The target was a putative transcriptional regulator from Chromatiaceae.

Target sequence: MNTKELNDAIGQRLREARQAQGLSLAQLSERTGNELSKSRISNYEQGIRRMGIEQAQTLTQALGTVSPVYLLCLDDSAPELSPEEQRLIGNFRAADPTGRLRVLEAAEEAKNG

Starting minibinder: MSKEELREELMRRIERLGYTADNPAAREAAIAFYRLLSNDSGISERTLRILLILLDEAEEEERR

Here is the predicted structure of the unmutated complex.
């Protein structure tokens, strides 16, 4: 992955996370305690500038819905997944906390027999 | 440099950043990335290279 592709991917993830919560650039900036201006956040989203590890932590704390690992495109720890595995993960992510625990318990029981 | 050598080098640099950073956000980020590298169950060379870029930039910003 070249630098341009990384900047664009990070920017896309930031914009999607912000928009999913209905936040304007100014509102997100305010949530960071104005540590990051709306201009700076806009540059991150457009891929003009790449956020660093400090800014990723600040933004994800302000967003509350994604992790710095996700935002910085470091979440490739999962290998290629089968369609069944993808459905399982999708269902898990859609579940509420109680449902997620049930999925984890079922998986642990299946692993142990 | 092998993938494992790169991973261990990045762990050392992240730990150093966590001790030297004045900003709480930088320290929290370092903790998260250290956990990522410590719990390696298939971390890719691509991810290690992204971390290398980010750490290089963070160290350059500290020199400013």
């Amino acid at each position: 992955m070249n630098t341009k592709e990384l900047n664009d991917a990070i920017g896309q993830r930031l914009r999607e996370a912000r928009q999913a919560q209905g936040l304007s650039l100014a509102q997100l900036s305010e949530r960071t305690g104005n540590e990051l201006s709306k201009s700076r956040i806009s540059n991150y989203e457009q891929g003009i500038r790449r956020m660093g590890i400090e800014q990723a932590q600040t933004l994800t704390q302000a967003l509350g819905t994604v992790s710095p690992v996700y935002l910085l495109c470091l979440d490739d720890s999962a290998p290629e997944l089968s369609p069944e595995e993808q459905r399982l993960i999708g269902n898990f992510r859609a579940a509420d906390p109680t449902g997620r625990l049930r999925v984890l318990e079922a998986a642990e029981e299946a692993k142990n027999g | 440099m092998s993938k494992e050598e790169l991973r261990e080098e990045l762990m050392r640099r992240i730990e150093r950043l966590g001790y030297t950073a004045d900003n709480p956000a930088a320290r929290e980020a370092a903790i998260a990335f250290y956990r990522l590298l410590s719990n390696d169950s298939g971390i890719s060379e691509r991810t290690l290279r992204i971390l290398l870029i980010l750490l290089d930039e963070a160290e350059e910003e500290e020199r400013r």

All structures and binding effects described here were computed, not measured.

The first mutant, E28R, replaced a glutamate on the binder's second helix that rested against target Gln57. With arginine engineered in, the target was predicted to find the binder a looser partner. No reliable pose emerged to explain why, and the starting design remained the template for further replacements.

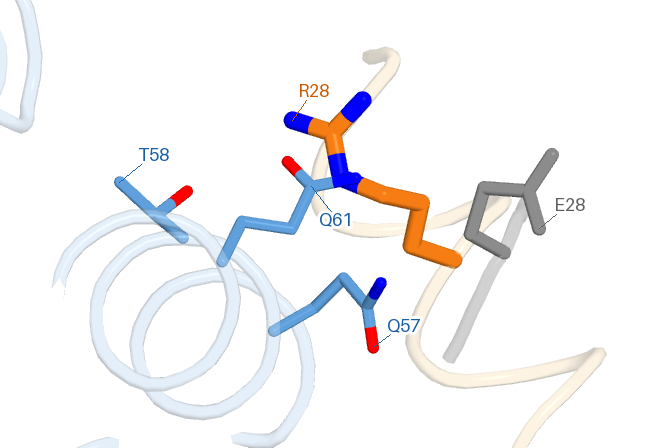
E28R laid onto the earlier pose, with the old side chain gray, the new one orange, and target Gln57, Thr58 and Gln61 blue. The close-ups each come from a single predicted structure, whose polar contacts are dashed; some don't hold up in repeat predictions, and the text doesn't count them.

A29S changed the next residue, an alanine packed against target Ile53. Predicted binding strength was lower than for the template. The serine only grazed that isoleucine, and the pose shifted, separating binder Asn23 from target Glu54 and binder Ala25 from target Gln57. A hydroxyl probably suited this nonpolar spot poorly.

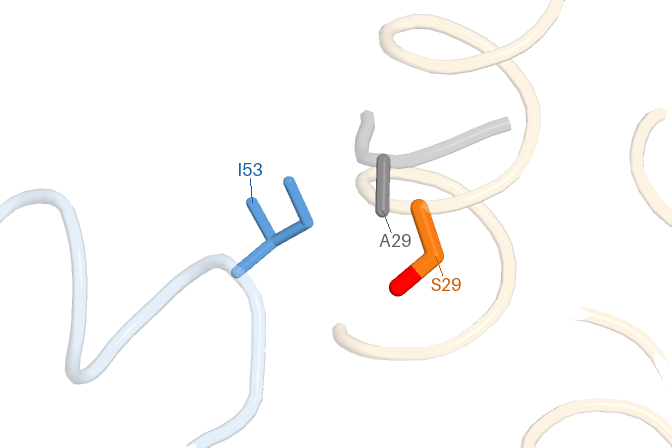
A29S beside target Ile53, with the old binder laid onto the new pose.

R46L+L51F altered the third helix, where Arg46 touched target Met1 and formed a salt bridge with target Asp76, and Leu51 lay against target Leu74. What the pair produced was much weaker predicted binding. The complex could not be placed with confidence; lost charge pairing, added bulk or both may have been responsible.

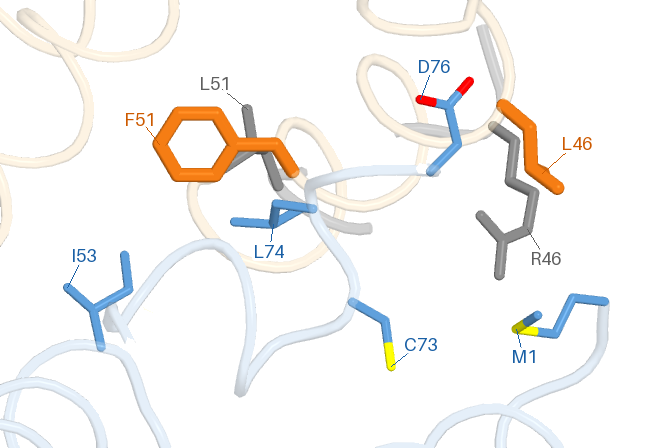
R46L+L51F with target Met1, Leu74 and Asp76.

I50M replaced an isoleucine that contacted target Leu6 and Leu74. With methionine in place, the binder was predicted to underperform the template. Both contacts survived, but binder Leu51 came off target Leu74 and binder Phe33 off target Pro68, suggesting that the longer chain disturbed the surrounding fit.

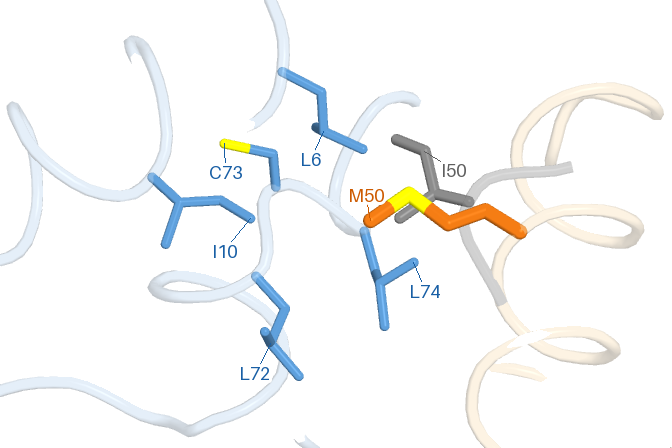
I50M among target Leu6, Ile10 and Leu74.

I50V shortened the same side chain against the same two leucines. Relative to the template, computed binding deteriorated. Valine still reached both and added target Met1, so the contacts offered no clear explanation.

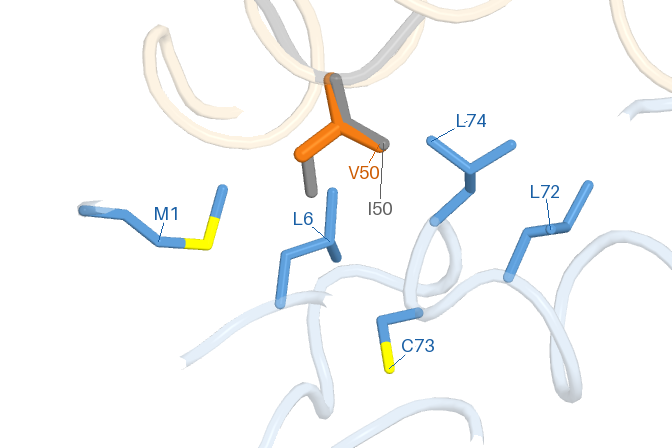
I50V with target Met1, Leu6 and Leu74.

L36I changed a second-helix leucine that leaned on target Val69. With isoleucine present, the binder's hold was expected to loosen. There was no dependable pose, though branching close to the backbone may have suited this helical site less well.

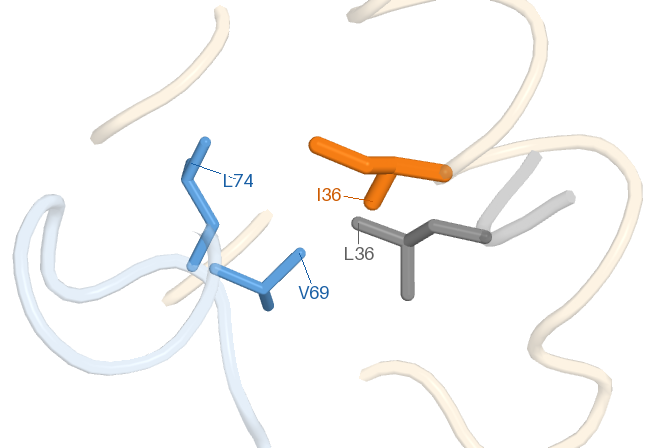
L36I near target Val69 and Leu74.

L54H replaced a third-helix leucine lying against target Ile53 and Leu72. The target was predicted to find this mutant a tighter partner, and it became the template. His54 packed against target Leu6, Leu72 and Leu74 and hydrogen-bonded to the backbone of that Leu72. The ring probably helped by satisfying a polar main-chain group while still covering nonpolar surface.

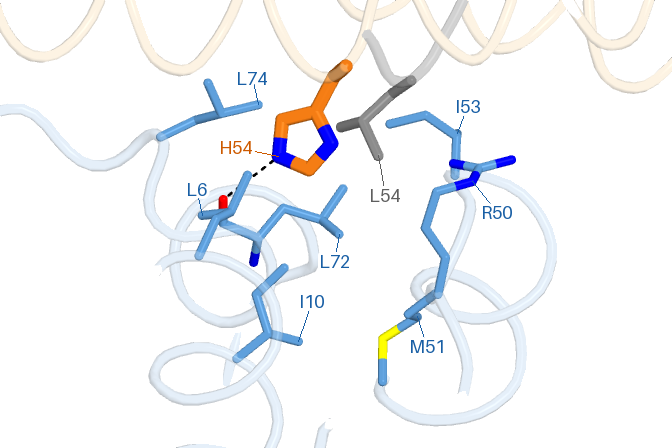
L54H among target Leu6, Ile53, Leu72 and Leu74.

L51W enlarged a binder leucine resting on target Leu74. Modelled binding strength fell below the template's. Tryptophan kept the contact and even hydrogen-bonded to that residue's backbone, so the loss had no obvious cause, unless the large ring was awkward to accommodate.

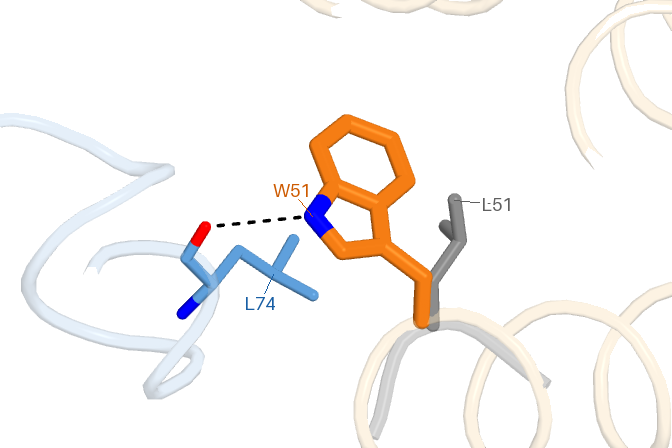
L51W beside target Leu74.

N23S shortened a loop asparagine that had originally bonded to target Glu54 but had no steady partner in the current template. What it produced was tighter predicted binding, and it was carried forward. Ser23 restored a hydrogen bond to target Glu54, perhaps because its hydroxyl was better placed to meet the carboxylate.

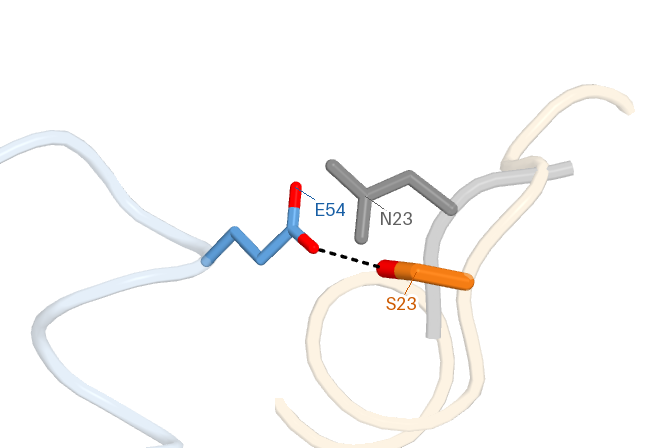
N23S beside target Glu54, with the old binder laid onto the new pose.

E28L+L51Q replaced the glutamate against target Gln57 and the leucine against target Leu74. With both in place, the binder was predicted to fall far short of the template. Leu28 hardly reached the target, Gln51 stayed on target Leu74, and binder Ser23 lost its hydrogen bond. Each replacement plausibly mismatched its partner's polarity, but their effects could not be separated.

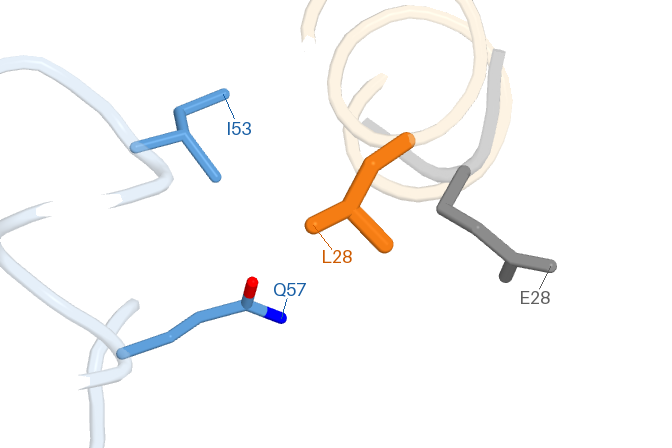
E28L near target Ile53 and Gln57, with the old binder laid onto the new pose.

L51K put a charge where leucine met target Leu74. Against the template, predicted binding deteriorated sharply. No trustworthy pose was found, but lysine was presumably a poor cover for a hydrophobic side chain.

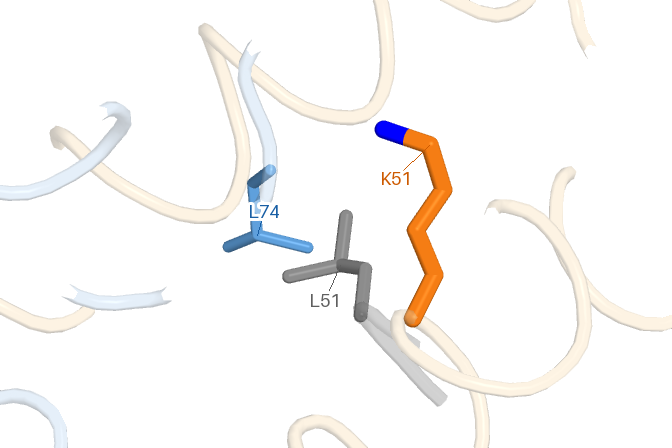
L51K beside target Leu74.

F33I+E61D changed a second-helix phenylalanine touching target Ile53, Leu72 and Leu74, and a third-helix glutamate salt-bridged to target Arg50. With both present, the modelled hold tightened, and this mutant became the template. Ile33 kept only target Leu74, while Asp61 preserved the bridge. Binder Ala26, Ala29 and Leu36 picked up target Glu54, Ile53 and Leu74, respectively. Smaller side chains may have let the helix settle closer, though neither replacement was tested alone.

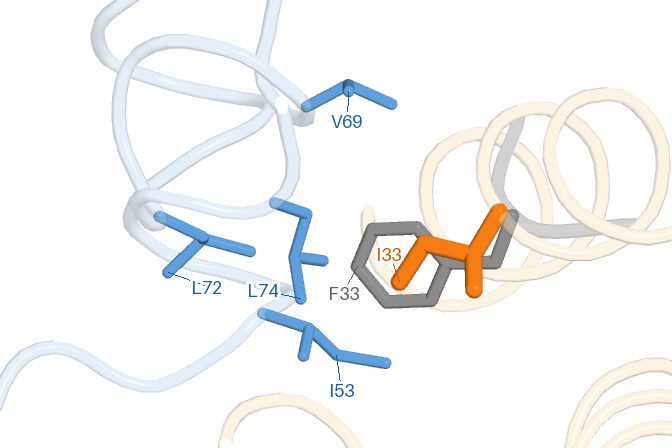
F33I among target Ile53, Val69, Leu72 and Leu74.

E8A removed a first-helix glutamate with no lasting target contact. The target was predicted to find the binder an essentially unchanged partner, so the template stayed. Alanine made no steady contact either, as expected away from the interface.

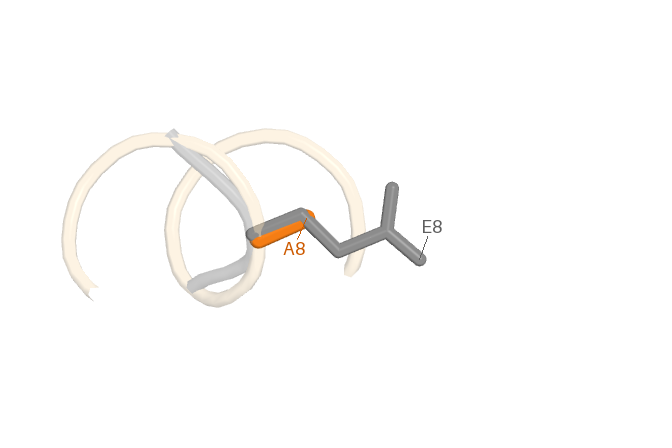
E8A, with no target residue near enough to draw.

I50S replaced the isoleucine that now touched target Met1, Leu6 and Leu74. Computed binding strength was lower than for the template. Serine retained only target Leu6, and binder Asp61 lost its salt bridge. Together with the methionine and valine mutants, this suggested that the site preferred isoleucine's size and shape as well as its hydrophobicity.

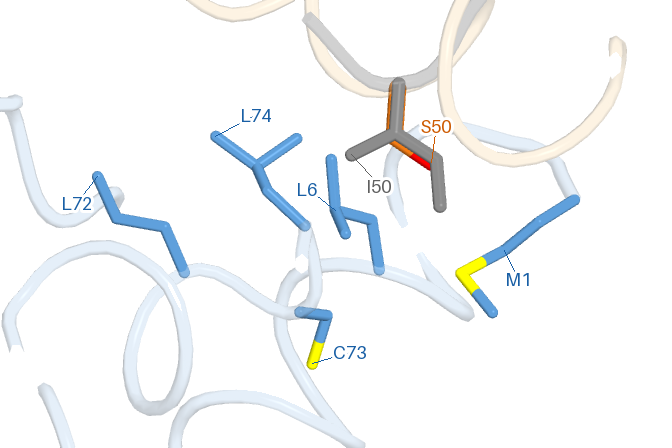
I50S with target Met1, Leu6 and Leu74.

A25E changed a second-helix alanine sitting against target Gln57. The result was practically unaltered predicted binding, and the replacement was not kept. Glu25 held that contact but lay near target Glu35 and Glu54, whose like charges may have offset any benefit.

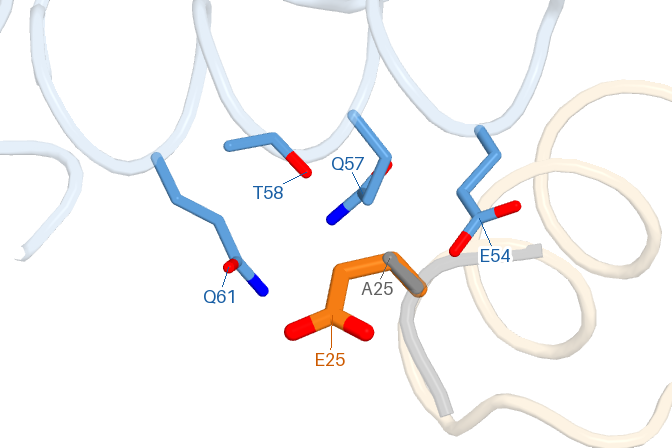
A25E near target Glu54, Gln57, Thr58 and Gln61.

E57N replaced a third-helix glutamate that both packed against target Arg50 and formed a salt bridge with it. With asparagine in place, the binder was predicted to outbind the template, and took over that role. Asn57 kept the packing without the bridge, so the contacts did not explain the gain. Possibly binder Asp61 already supplied enough countercharge.

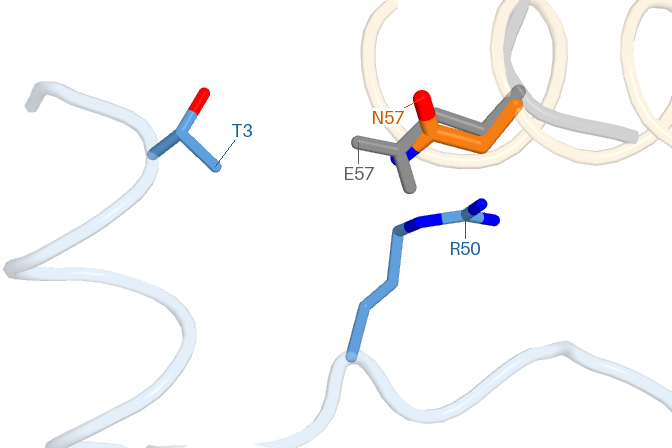
E57N with target Thr3 and Arg50.

L36W+L52A replaced one leucine resting on target Leu74 and another with no steady target contact. Relative to the template, computed binding improved, and both were carried forward. Trp36 spanned target Val69 and Leu74, Ala52 stayed out of contact, and binder Ala58 reached target Ile53. Broader hydrophobic coverage was a plausible reason, but no mutant isolated either replacement.

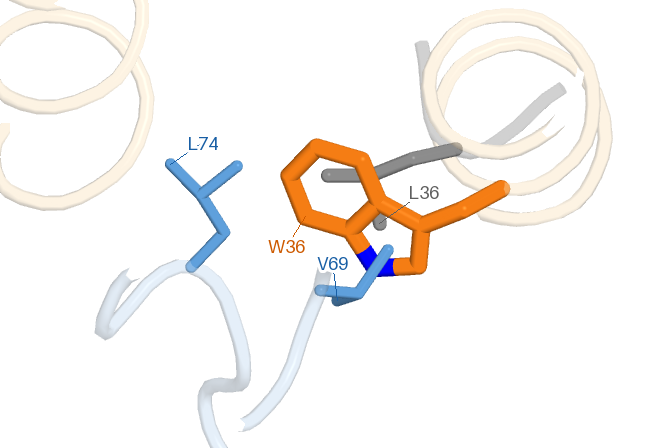
L36W beside target Val69 and Leu74.

A26E changed a second-helix alanine lying against target Glu54. With glutamate present, the binder's grip was expected to stay about the same, and the template was retained. Glu26 added a contact with target Ile53 as binder Ala58 lost its own, and brought like charge close to target Glu54. These effects may have cancelled.

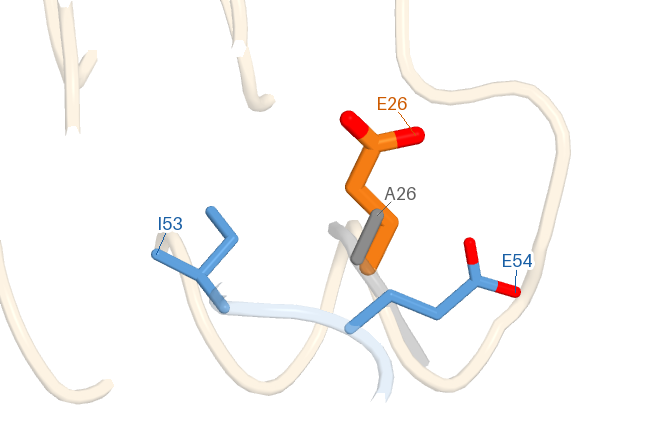
A26E beside target Ile53 and Glu54.

The best design carried N23S+F33I+L36W+L52A+L54H+E57N+E61D. It was predicted to bind far better than the start, with a confidently modelled interface.

Final sequence: MSKEELREELMRRIERLGYTADSPAAREAAIAIYRWLSNDSGISERTLRILAIHLDNAEEDERR

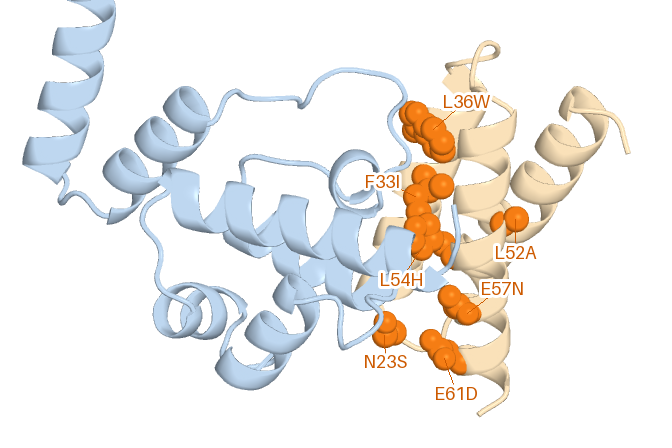
The final complex, with the target pale blue, the binder pale orange and side chains that differ from the start as orange spheres.

Overall, the predictions favored well-fitted nonpolar cover for target Leu6, Ile53, Val69, Leu72 and especially Leu74. On the binder, that meant a small Ala29, aliphatic Ile50 and Leu51, and His54, whose ring also bonded to the target backbone. Aliphatic Ile33 and aromatic Trp36 completed this binder surface, though each arrived with a second replacement.

Around that core, the favored design had polar partners: binder Ser23 for target Glu54, binder Glu28 for target Gln57 and Gln61, binder Ser44 and Thr47 for target Asp76, and the binder's neutral Asn57 and acidic Asp61 for target Arg50. The predictions argued against serine at binder positions 29 and 50, reshaping Ile50, isoleucine at 36, arginine at 28, and bulk or especially positive charge at 51. Extra glutamates at 25 or 26 brought no predicted gain.